Antibody variants against a bacterial DUF433 domain-containing protein

The target is a bacterial DUF433 domain-containing protein: MLDKRITIDPSICHGKPCIRGLRYPIEDILEWLASGMSIEEILADYEDLERADILASLDYAARLAQIKRVDRLVS

The starting antibody Fv, numbered sequentially along each chain: VH: EVQLVQSGAEVKKPGASVKVSCKASGYTFTVRSMHWVRQAPGQGLEWIGYIRLVSGDTTYARKFQGRVTMTADTSTSTVYMELSSLRSEDTAVYYCARRLSRDVNAFDYWGQGTLVTVSS VL: DVQVTQSPSSLSASVGDRVTITCRSSQSVYRPRRGNYLSWYLHKPGKAPQLLIYEASNRASGVPDRFSGSGSGTDFTLTISSLQPEDFATYYCQQTKKLPWTFGQGTKVEIK

In silico complex, binder last:
């Protein structure tokens, strides 16, 4: 369910991962959370977004964090 | 044009409940949340909370938590605010309000107000 | 909760006067790249509030240019450069950075 909310379309935000075909890049959502915004504050500010969209952004970041560094493989 | 039309004035006794309606027109109902603000006689404006109209999720100021319930009927483009366990200090004009745009947290669209009077 | 305090609570002024109302929040309402989450409203008895200024300094559509807003962070000012008879009202600032959204207690402007 959460991963179905992430779209990658070359015509939207230069192909960055975005929410449901809207111009909301995942990186912006993650940056708002990192800046200290609560999920509730993000939802109050951005009426196009849903709680599940914020959770999908976090899930996406969690999957990326599982990638091992390639430079350790070549050293 | 955006219009918010509220239900008429109500007179209630302490301990009762009141349900105020706000019918929206002139825009796609679900693309904006609906907020409620009140003003008691001789007092300032007080934000009560809001409802997100796609999900039905609500957020209330702590002062009203447990006594207020906001709901929506998307088929009639109408939002309701119910306030229970009424006290005399709940006498106020109640407004529904919508944000100017999706990017701006300011209220440029207001209902005409609904006077709720709580008296024994 | 973010407390928002207006000064003065009331004032009397003549038509043509410059009027200044201040608003102080208990914590910053500024976010980088987003600006200041501060709005000003005019409210007359029997009418709905009217938005004057949003994001600290932007006039809402149809608002006369005698109204201006300034400030950042915690300290904000609404200025009416030349008070008109229709400007008799109570004025409110509102912060919308933190839930619950909160209004100042109001400033009543009386015209002599």
């Amino acid at each position: 369910m959460l991963d179905k909310r992430i779209t990658i379309d070359p015509s939207i935000c230069h192909g960055k991962p975005c929410i449901r075909g809207l111009r909301y890049p995942i990186e912006d959502i993650l940056e708002w959370l990192a800046s200290g915004m609560s999920i509730e504050e993000i939802l109050a500010d951005y009426e196009d977004l849903e709680r599940a969209d914020i959770l999908a952004s976090l899930d996406y970041a969690a999957r990326l964090a599982q990638i091992k560094r390639v430079d350790r493989l070549v050293s | 044009e955006v219009q918010l039309v509220q239900s008429g004035a109500e007179v209630k006794k302490p301990g009762a409940s009141v349900k105020v309606s706000c019918k929206a027109s002139g825009y796609t109902f679900t693309v904006r949340s609906m907020h409620w603000v009140r003003q008691a006689p001789g007092q300032g404006l007080e934000w009560i909370g809001y409802i997100r109209l796609v999900s039905g999720d609500t957020t209330y100021a702590r002062k009203f938590q447990g006594r207020v319930t906001m709901t929506a009927d998307t088929s009639t483009s109408t939002v309701y605010m119910e306030l229970s366990s009424l006290r005399s200090e709940d006498t106020a004009v109640y407004y529904c309000a919508r944000r100017l745009s999706r990017d701006v947290n300011a209220f440029d669209y207001w209902g005409q107000g609904t006077l709720v009077t709580v008296s024994s | 909760d973010v407390q928002v305090t207006q000064s003065p609570s009331s004032l009397s002024a003549s038509v043509g006067d410059r009027v200044t109302i201040t608003c102080r929040s208990s914590q910053s309402v500024y976010r980088p790249r987003r600006g200041n989450y501060l709005s000003w409203y005019l409210h007359k008895p029997g009418k709905a509030p009217q938005l004057l200024i949003y994001e600290a300094s932007n006039r809402a559509s149809g608002v006369p240019d005698r109204f201006s807003g300034s400030g950042s962070g915690t300290d904000f000012t609404l200025t009416i450069s030349s008070l008109q008879p229709e400007d008799f009202a109570t004025y409110y600032c509102q912060q919308t950075k933190k839930l619950p959204w909160t209004f100042g207690q109001g400033t009543k402007v009386e015209i002599k």

All structures and binding outcomes here come from prediction, and none has been measured.

1. Does affinity rise or fall with heavy-chain R99→L and S101→R, given that in CDR-H3 R99 salt-bridges target E47 and hydrogen-bonds to the backbone of target A44 and D45, while S101 only grazes E47? Predicted affinity falls sharply, and the start remains the running best. No reliable pose emerges. Leucine cannot make arginine's polar bonds, a likely cause, though either edit could contribute.

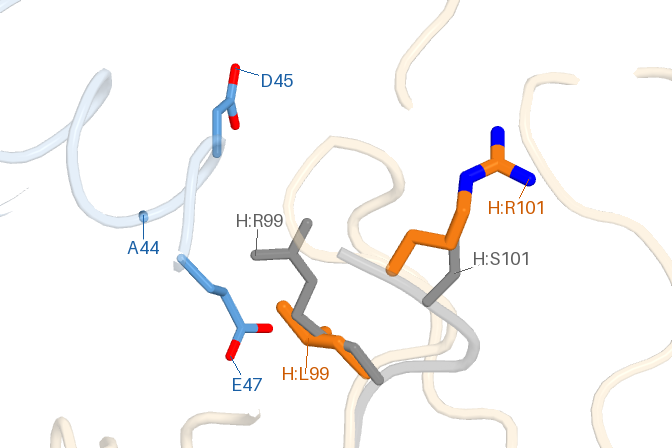
Heavy-chain R99→L and S101→R are overlaid on the earlier pose, with old side chains gray, new ones orange, and target A44, D45 and E47 blue. In every panel, a dashed line is a polar contact in that particular model; the text counts only contacts that most of the models share.

2. How does recognition change with heavy-chain R32→H and Y50→F, which replace a CDR-H1 arginine lying against target E47 and a CDR-H2 tyrosine resting on target A44? Modelled recognition worsens. The antibody's placement becomes uncertain. Losing a positive charge near glutamate may matter, as may losing the tyrosine hydroxyl.

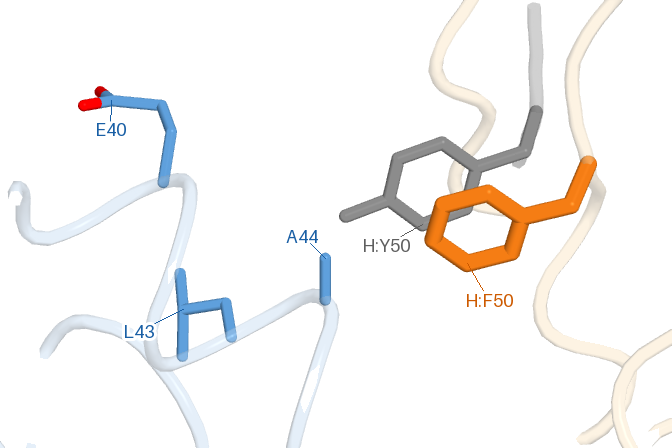
Heavy-chain Y50→F is shown with target E40, L43 and A44.

3. Heavy-chain R52→Y replaces a CDR-H2 arginine that hydrogen-bonds to the backbone of target L43, E47 and L49. Light-chain R34→L replaces one in CDR-L1 that bonds to target D45 and Y46. Gain, loss, or wash? A large predicted loss. No convincing complex forms, plausibly because neither replacement offers arginine's charge or its spread of hydrogen-bond donors.

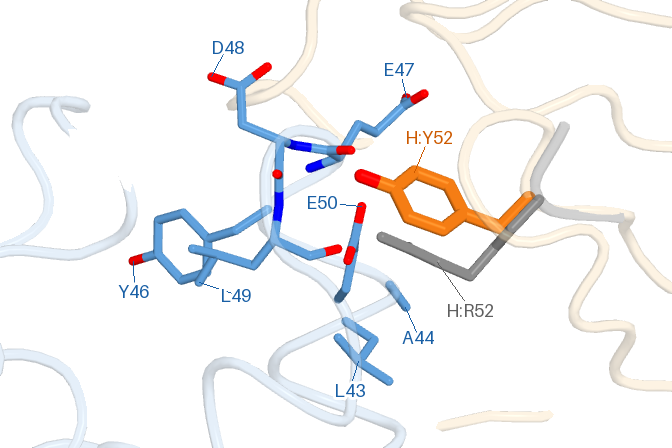
Heavy-chain R52→Y is overlaid on the earlier pose near target L43, E47 and L49.

4. Is binding tighter or looser after heavy-chain S101→F, where the serine only brushes target E47? Looser, by prediction. The pose is unresolved, and serine's faint contact does not explain why. CDR-H3 may need a small residue here to hold its shape.

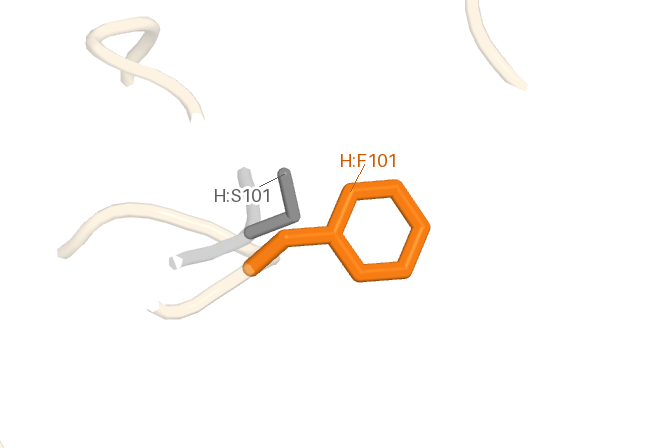
Heavy-chain S101→F is shown with no target residue close enough to draw.

5. Would heavy-chain S33→N and R52→N mature affinity, when S33 in CDR-H1 hydrogen-bonds to target E47 and R52 holds the nearby target backbone? No, they severely erode computed affinity. There is no dependable pose. Asparagine is probably too short to stand in for R52, but the pairing hides each edit's share.

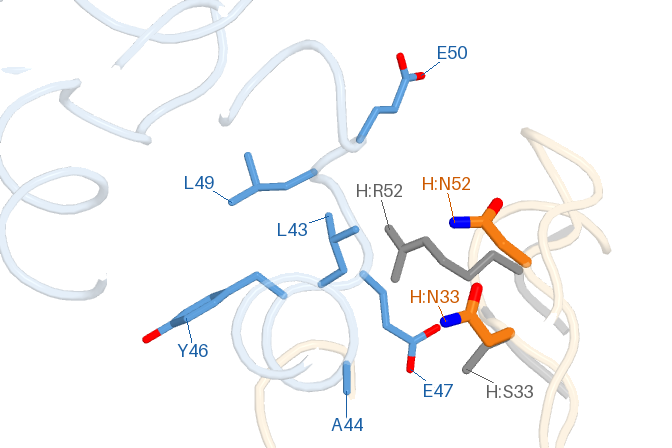
Heavy-chain S33→N and R52→N are overlaid on the earlier pose beside target L43, E47 and L49.

6. Is affinity gained or lost with heavy-chain R99→E and light-chain R34→S, which replace the salt-bridge partners of target E47 and D45, respectively? Much of the predicted affinity is lost. The variant finds no clear placement. Removing these positive charges and adding a negative one probably suits the acidic surface poorly.

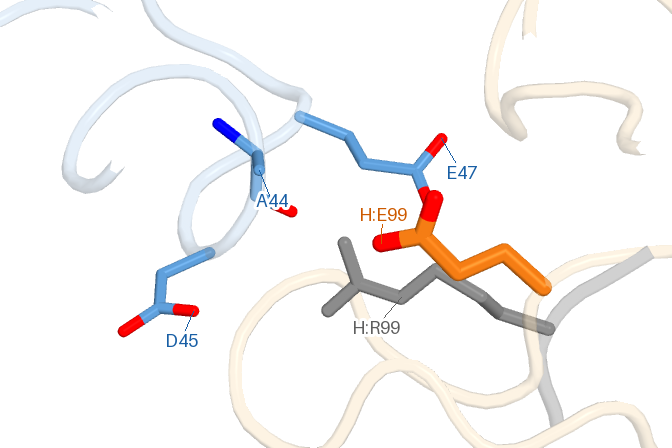
Heavy-chain R99→E is overlaid on the earlier pose with target A44, D45 and E47.

7. How does heavy-chain D57→E, at a CDR-H2 position with no lasting target contact, alter recognition? Predicted recognition improves, and this variant becomes the running best. The glutamate lies against target R51 and forms a salt bridge with it. Since the charge is unchanged, the extra methylene probably supplies reach that aspartate lacks.

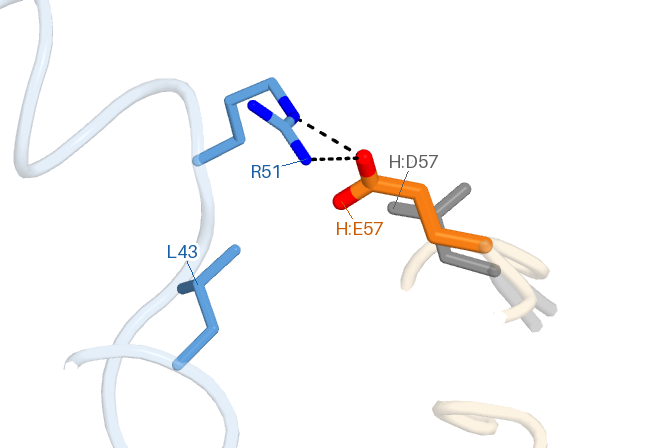
Heavy-chain D57→E is shown with target L43 and R51.

8. Are heavy-chain V31→A in CDR-H1 and light-chain W101→F in CDR-L3 a gain, a loss, or a wash, when the old residues merely skim target E47 and A44, respectively? A large computed loss. No trustworthy pose remains, which such light contacts do not explain. One or both of the larger side chains may support the antibody's own loops.

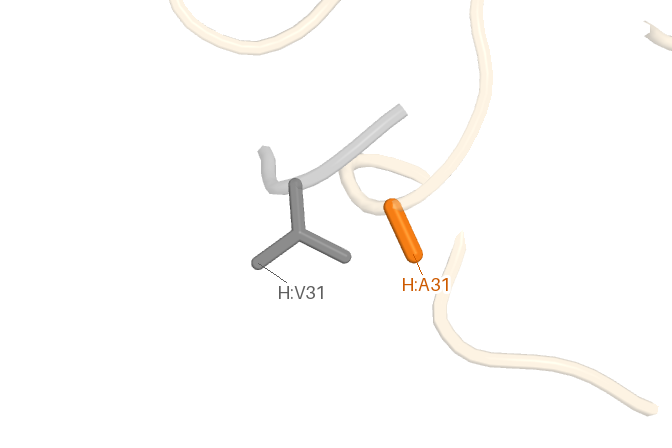
Heavy-chain V31→A is shown with no target residue near enough to include.

9. Tighter or looser binding after heavy-chain N105→Y, which replaces a CDR-H3 asparagine hydrogen-bonded to target D45? Far looser, the prediction says. The new contacts cannot be read with confidence, but a bulky ring probably fits badly where a compact amide meets the aspartate.

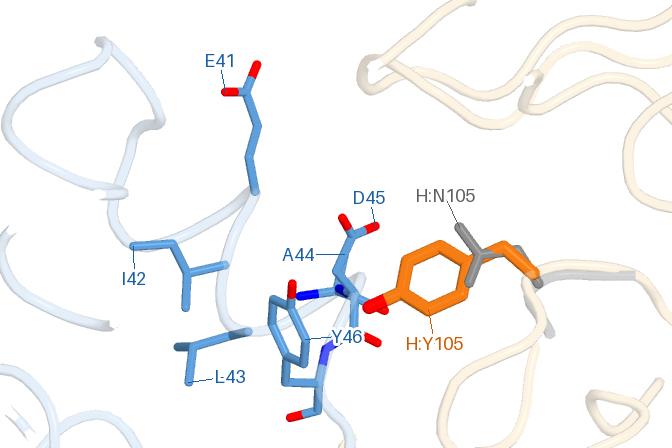
Heavy-chain N105→Y is overlaid on the earlier pose near target A44, D45 and Y46.

10. Would heavy-chain R102→Y in CDR-H3 and light-chain R34→G count as affinity-maturing, given that these arginines salt-bridge target D48 and D45, respectively? No, predicted affinity declines. The tyrosine rests on target D48 and makes a backbone-to-backbone hydrogen bond with target E47, while the glycine has no stable contact. Heavy-chain D103 now touches target Y46, and light-chain R33 touches target W32, but these additions apparently cannot repay the lost salt bridges.

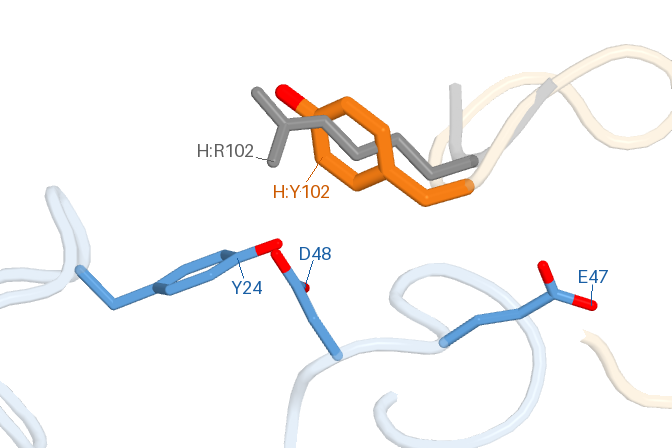
Heavy-chain R102→Y is shown with target Y24, E47 and D48.

11. Does affinity grow or shrink with heavy-chain Y50→F and E57→Q, where the tyrosine sits on target A44 and the glutamate pairs with target R51? Modelled affinity shrinks greatly. The pose is uncertain, though neutral glutamine cannot keep the salt bridge. Y50→F also appears in variant 2, so the missing hydroxyl may share the blame.

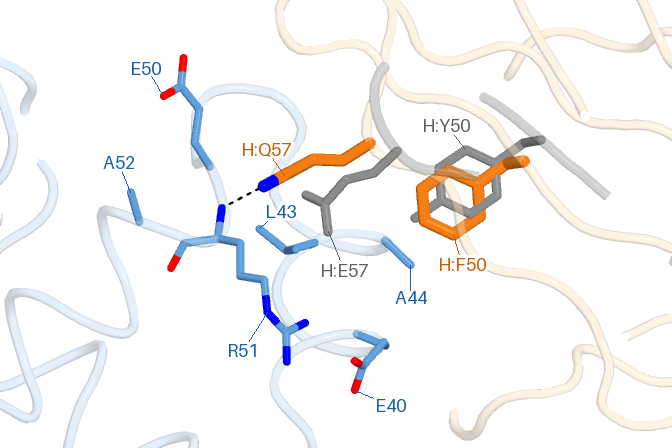
Heavy-chain Y50→F and E57→Q are shown with target residues including A44 and R51.

12. What happens to recognition with heavy-chain R99→Q alone, replacing the arginine that engages target E47 and the backbone of target A44 and D45? Predicted recognition becomes far worse. No well-defined complex results. Glutamine can donate hydrogen bonds but is shorter and neutral, suggesting that this position needs reach, positive charge or both.

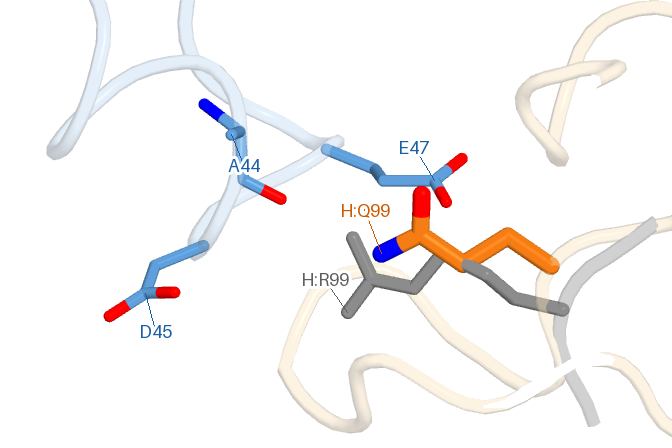
Heavy-chain R99→Q is overlaid on the earlier pose beside target A44, D45 and E47.

13. A quick check on light-chain K98→E, at a CDR-L3 lysine salt-bridged to target E41: gain, loss, or wash? A predicted loss. The new glutamate sits close to target E41, so attraction probably gives way to repulsion.

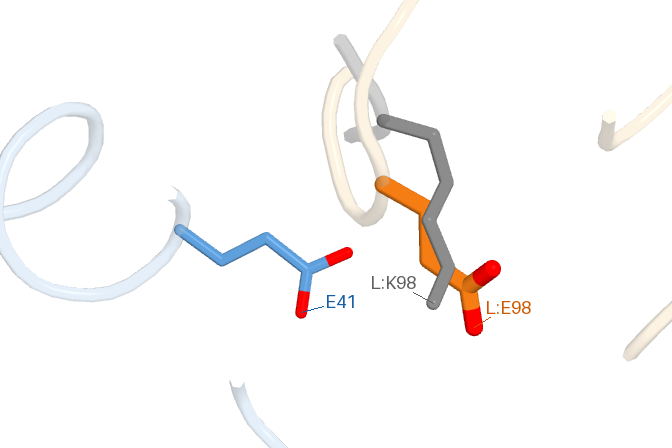
Light-chain K98→E is shown with target E41.

14. Is binding tighter or looser after heavy-chain V54→K and R102→K, where the CDR-H2 valine hardly meets target E50 and the arginine pairs with target D48? Tighter, as modelled, and both edits join heavy-chain E57 in the running best. Heavy-chain K102 keeps the salt bridge, while K54 makes no persistent contact in this comparison. The contacts leave the gain unexplained, though extra positive charge near target E50 may help.

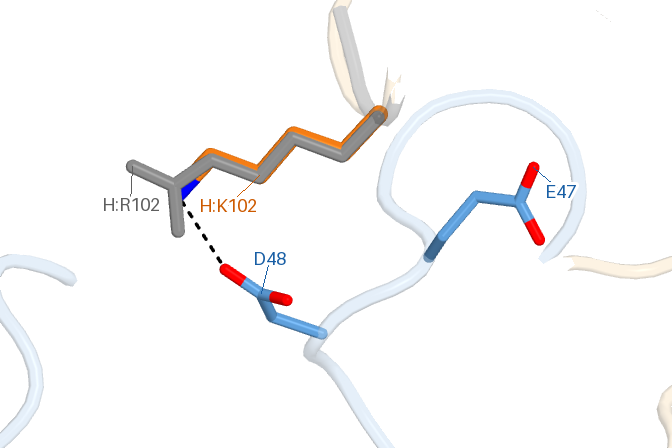
Heavy-chain R102→K is shown with target E47 and D48.

15. Heavy-chain R99→K replaces the arginine bonded to target A44, D45 and E47, and light-chain Y37→R replaces a CDR-L1 tyrosine hydrogen-bonded to target D45. Would this pair mature affinity? Yes, predicted affinity rises, and both edits enter the running best. The lysine keeps the bonds to the target backbone and still touches target E47, whose salt bridge passes to heavy-chain R32. Heavy-chain S33 trades its hydrogen bonds to E47 for simple packing. Light-chain R37 and R31 now salt-bridge target D45 in place of light-chain R34. Better charge pairing around that aspartate may explain the gain, though neither edit is tested alone.

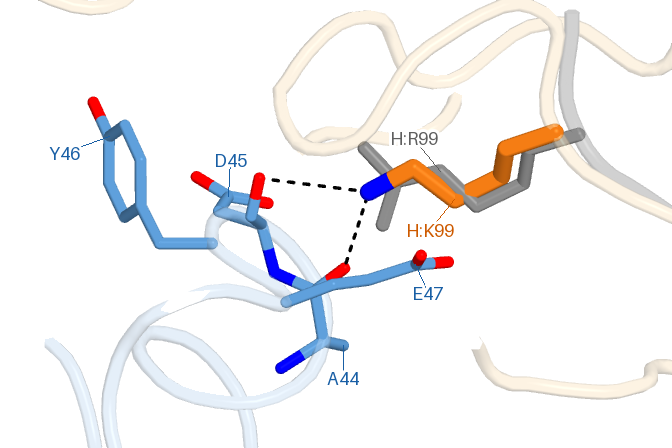
Heavy-chain R99→K is shown with target A44, D45, Y46 and E47.

16. Is affinity gained or lost with heavy-chain S33→H and light-chain L99→K, when the serine touches target E47 and the CDR-L3 leucine lies across target E40 and E41, its backbone hydrogen-bonded to E41? Computed affinity drops steeply, so the running best stands. The histidine keeps the E47 contact and adds a backbone hydrogen bond, but the new lysine scarcely reaches the target. Heavy-chain K99 gains a salt bridge to target E47, heavy-chain R52 loses its bond to that residue's backbone, and light-chain R31 switches from target D45 to E41. Lost leucine packing or crowding by histidine could be responsible.

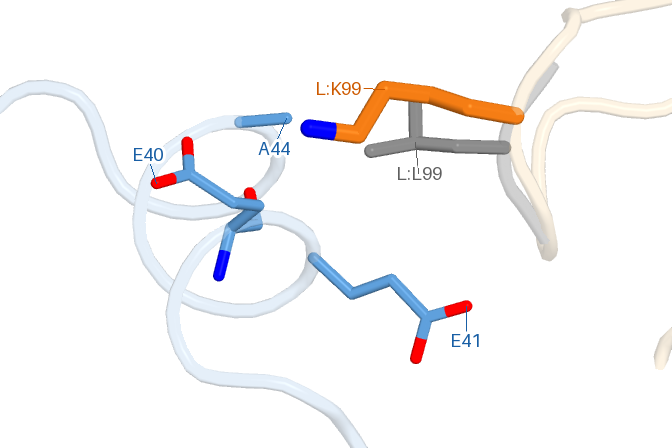
Light-chain L99→K is shown with target E40, E41 and A44.

The best design overall is variant 15, predicted to bind far better than the start. It carries heavy-chain V54→K, D57→E, R99→K and R102→K, plus light-chain Y37→R.

Its sequence: VH: EVQLVQSGAEVKKPGASVKVSCKASGYTFTVRSMHWVRQAPGQGLEWIGYIRLKSGETTYARKFQGRVTMTADTSTSTVYMELSSLRSEDTAVYYCARKLSKDVNAFDYWGQGTLVTVSS VL: DVQVTQSPSSLSASVGDRVTITCRSSQSVYRPRRGNRLSWYLHKPGKAPQLLIYEASNRASGVPDRFSGSGSGTDFTLTISSLQPEDFATYYCQQTKKLPWTFGQGTKVEIK

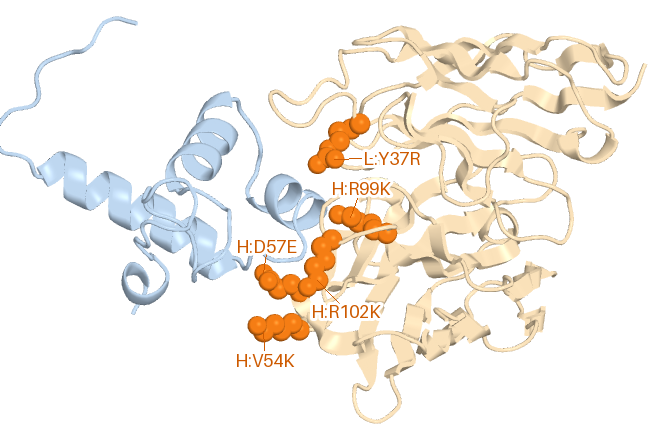
The whole final complex shows the target in pale blue and the antibody in pale orange, with side chains that differ from the start as orange spheres.

What does this target want from a binder? The predictions favor long, positive side chains facing its acidic stretch from E41 to E50. In the final model, light-chain K98 pairs with target E41, light-chain R31 and R37 with target D45, heavy-chain R32 with target E47, and heavy-chain K102 with target D48. That model also shows heavy-chain K54 reaching target E50. The basic target residue R51 calls for the opposite charge, with glutamate preferred to aspartate at heavy-chain 57.

The target's exposed backbone is best served by lysine or arginine at heavy-chain 99 and, judging from paired edits, arginine at heavy-chain 52. Paired edits also tentatively favor keeping heavy-chain V31, S33 and Y50 and light-chain L99 and W101. The predictions argue against a neutral or acidic residue at heavy-chain 99, an acid at light-chain 98, and bulky aromatic rings in place of the small, polar heavy-chain S101 and N105.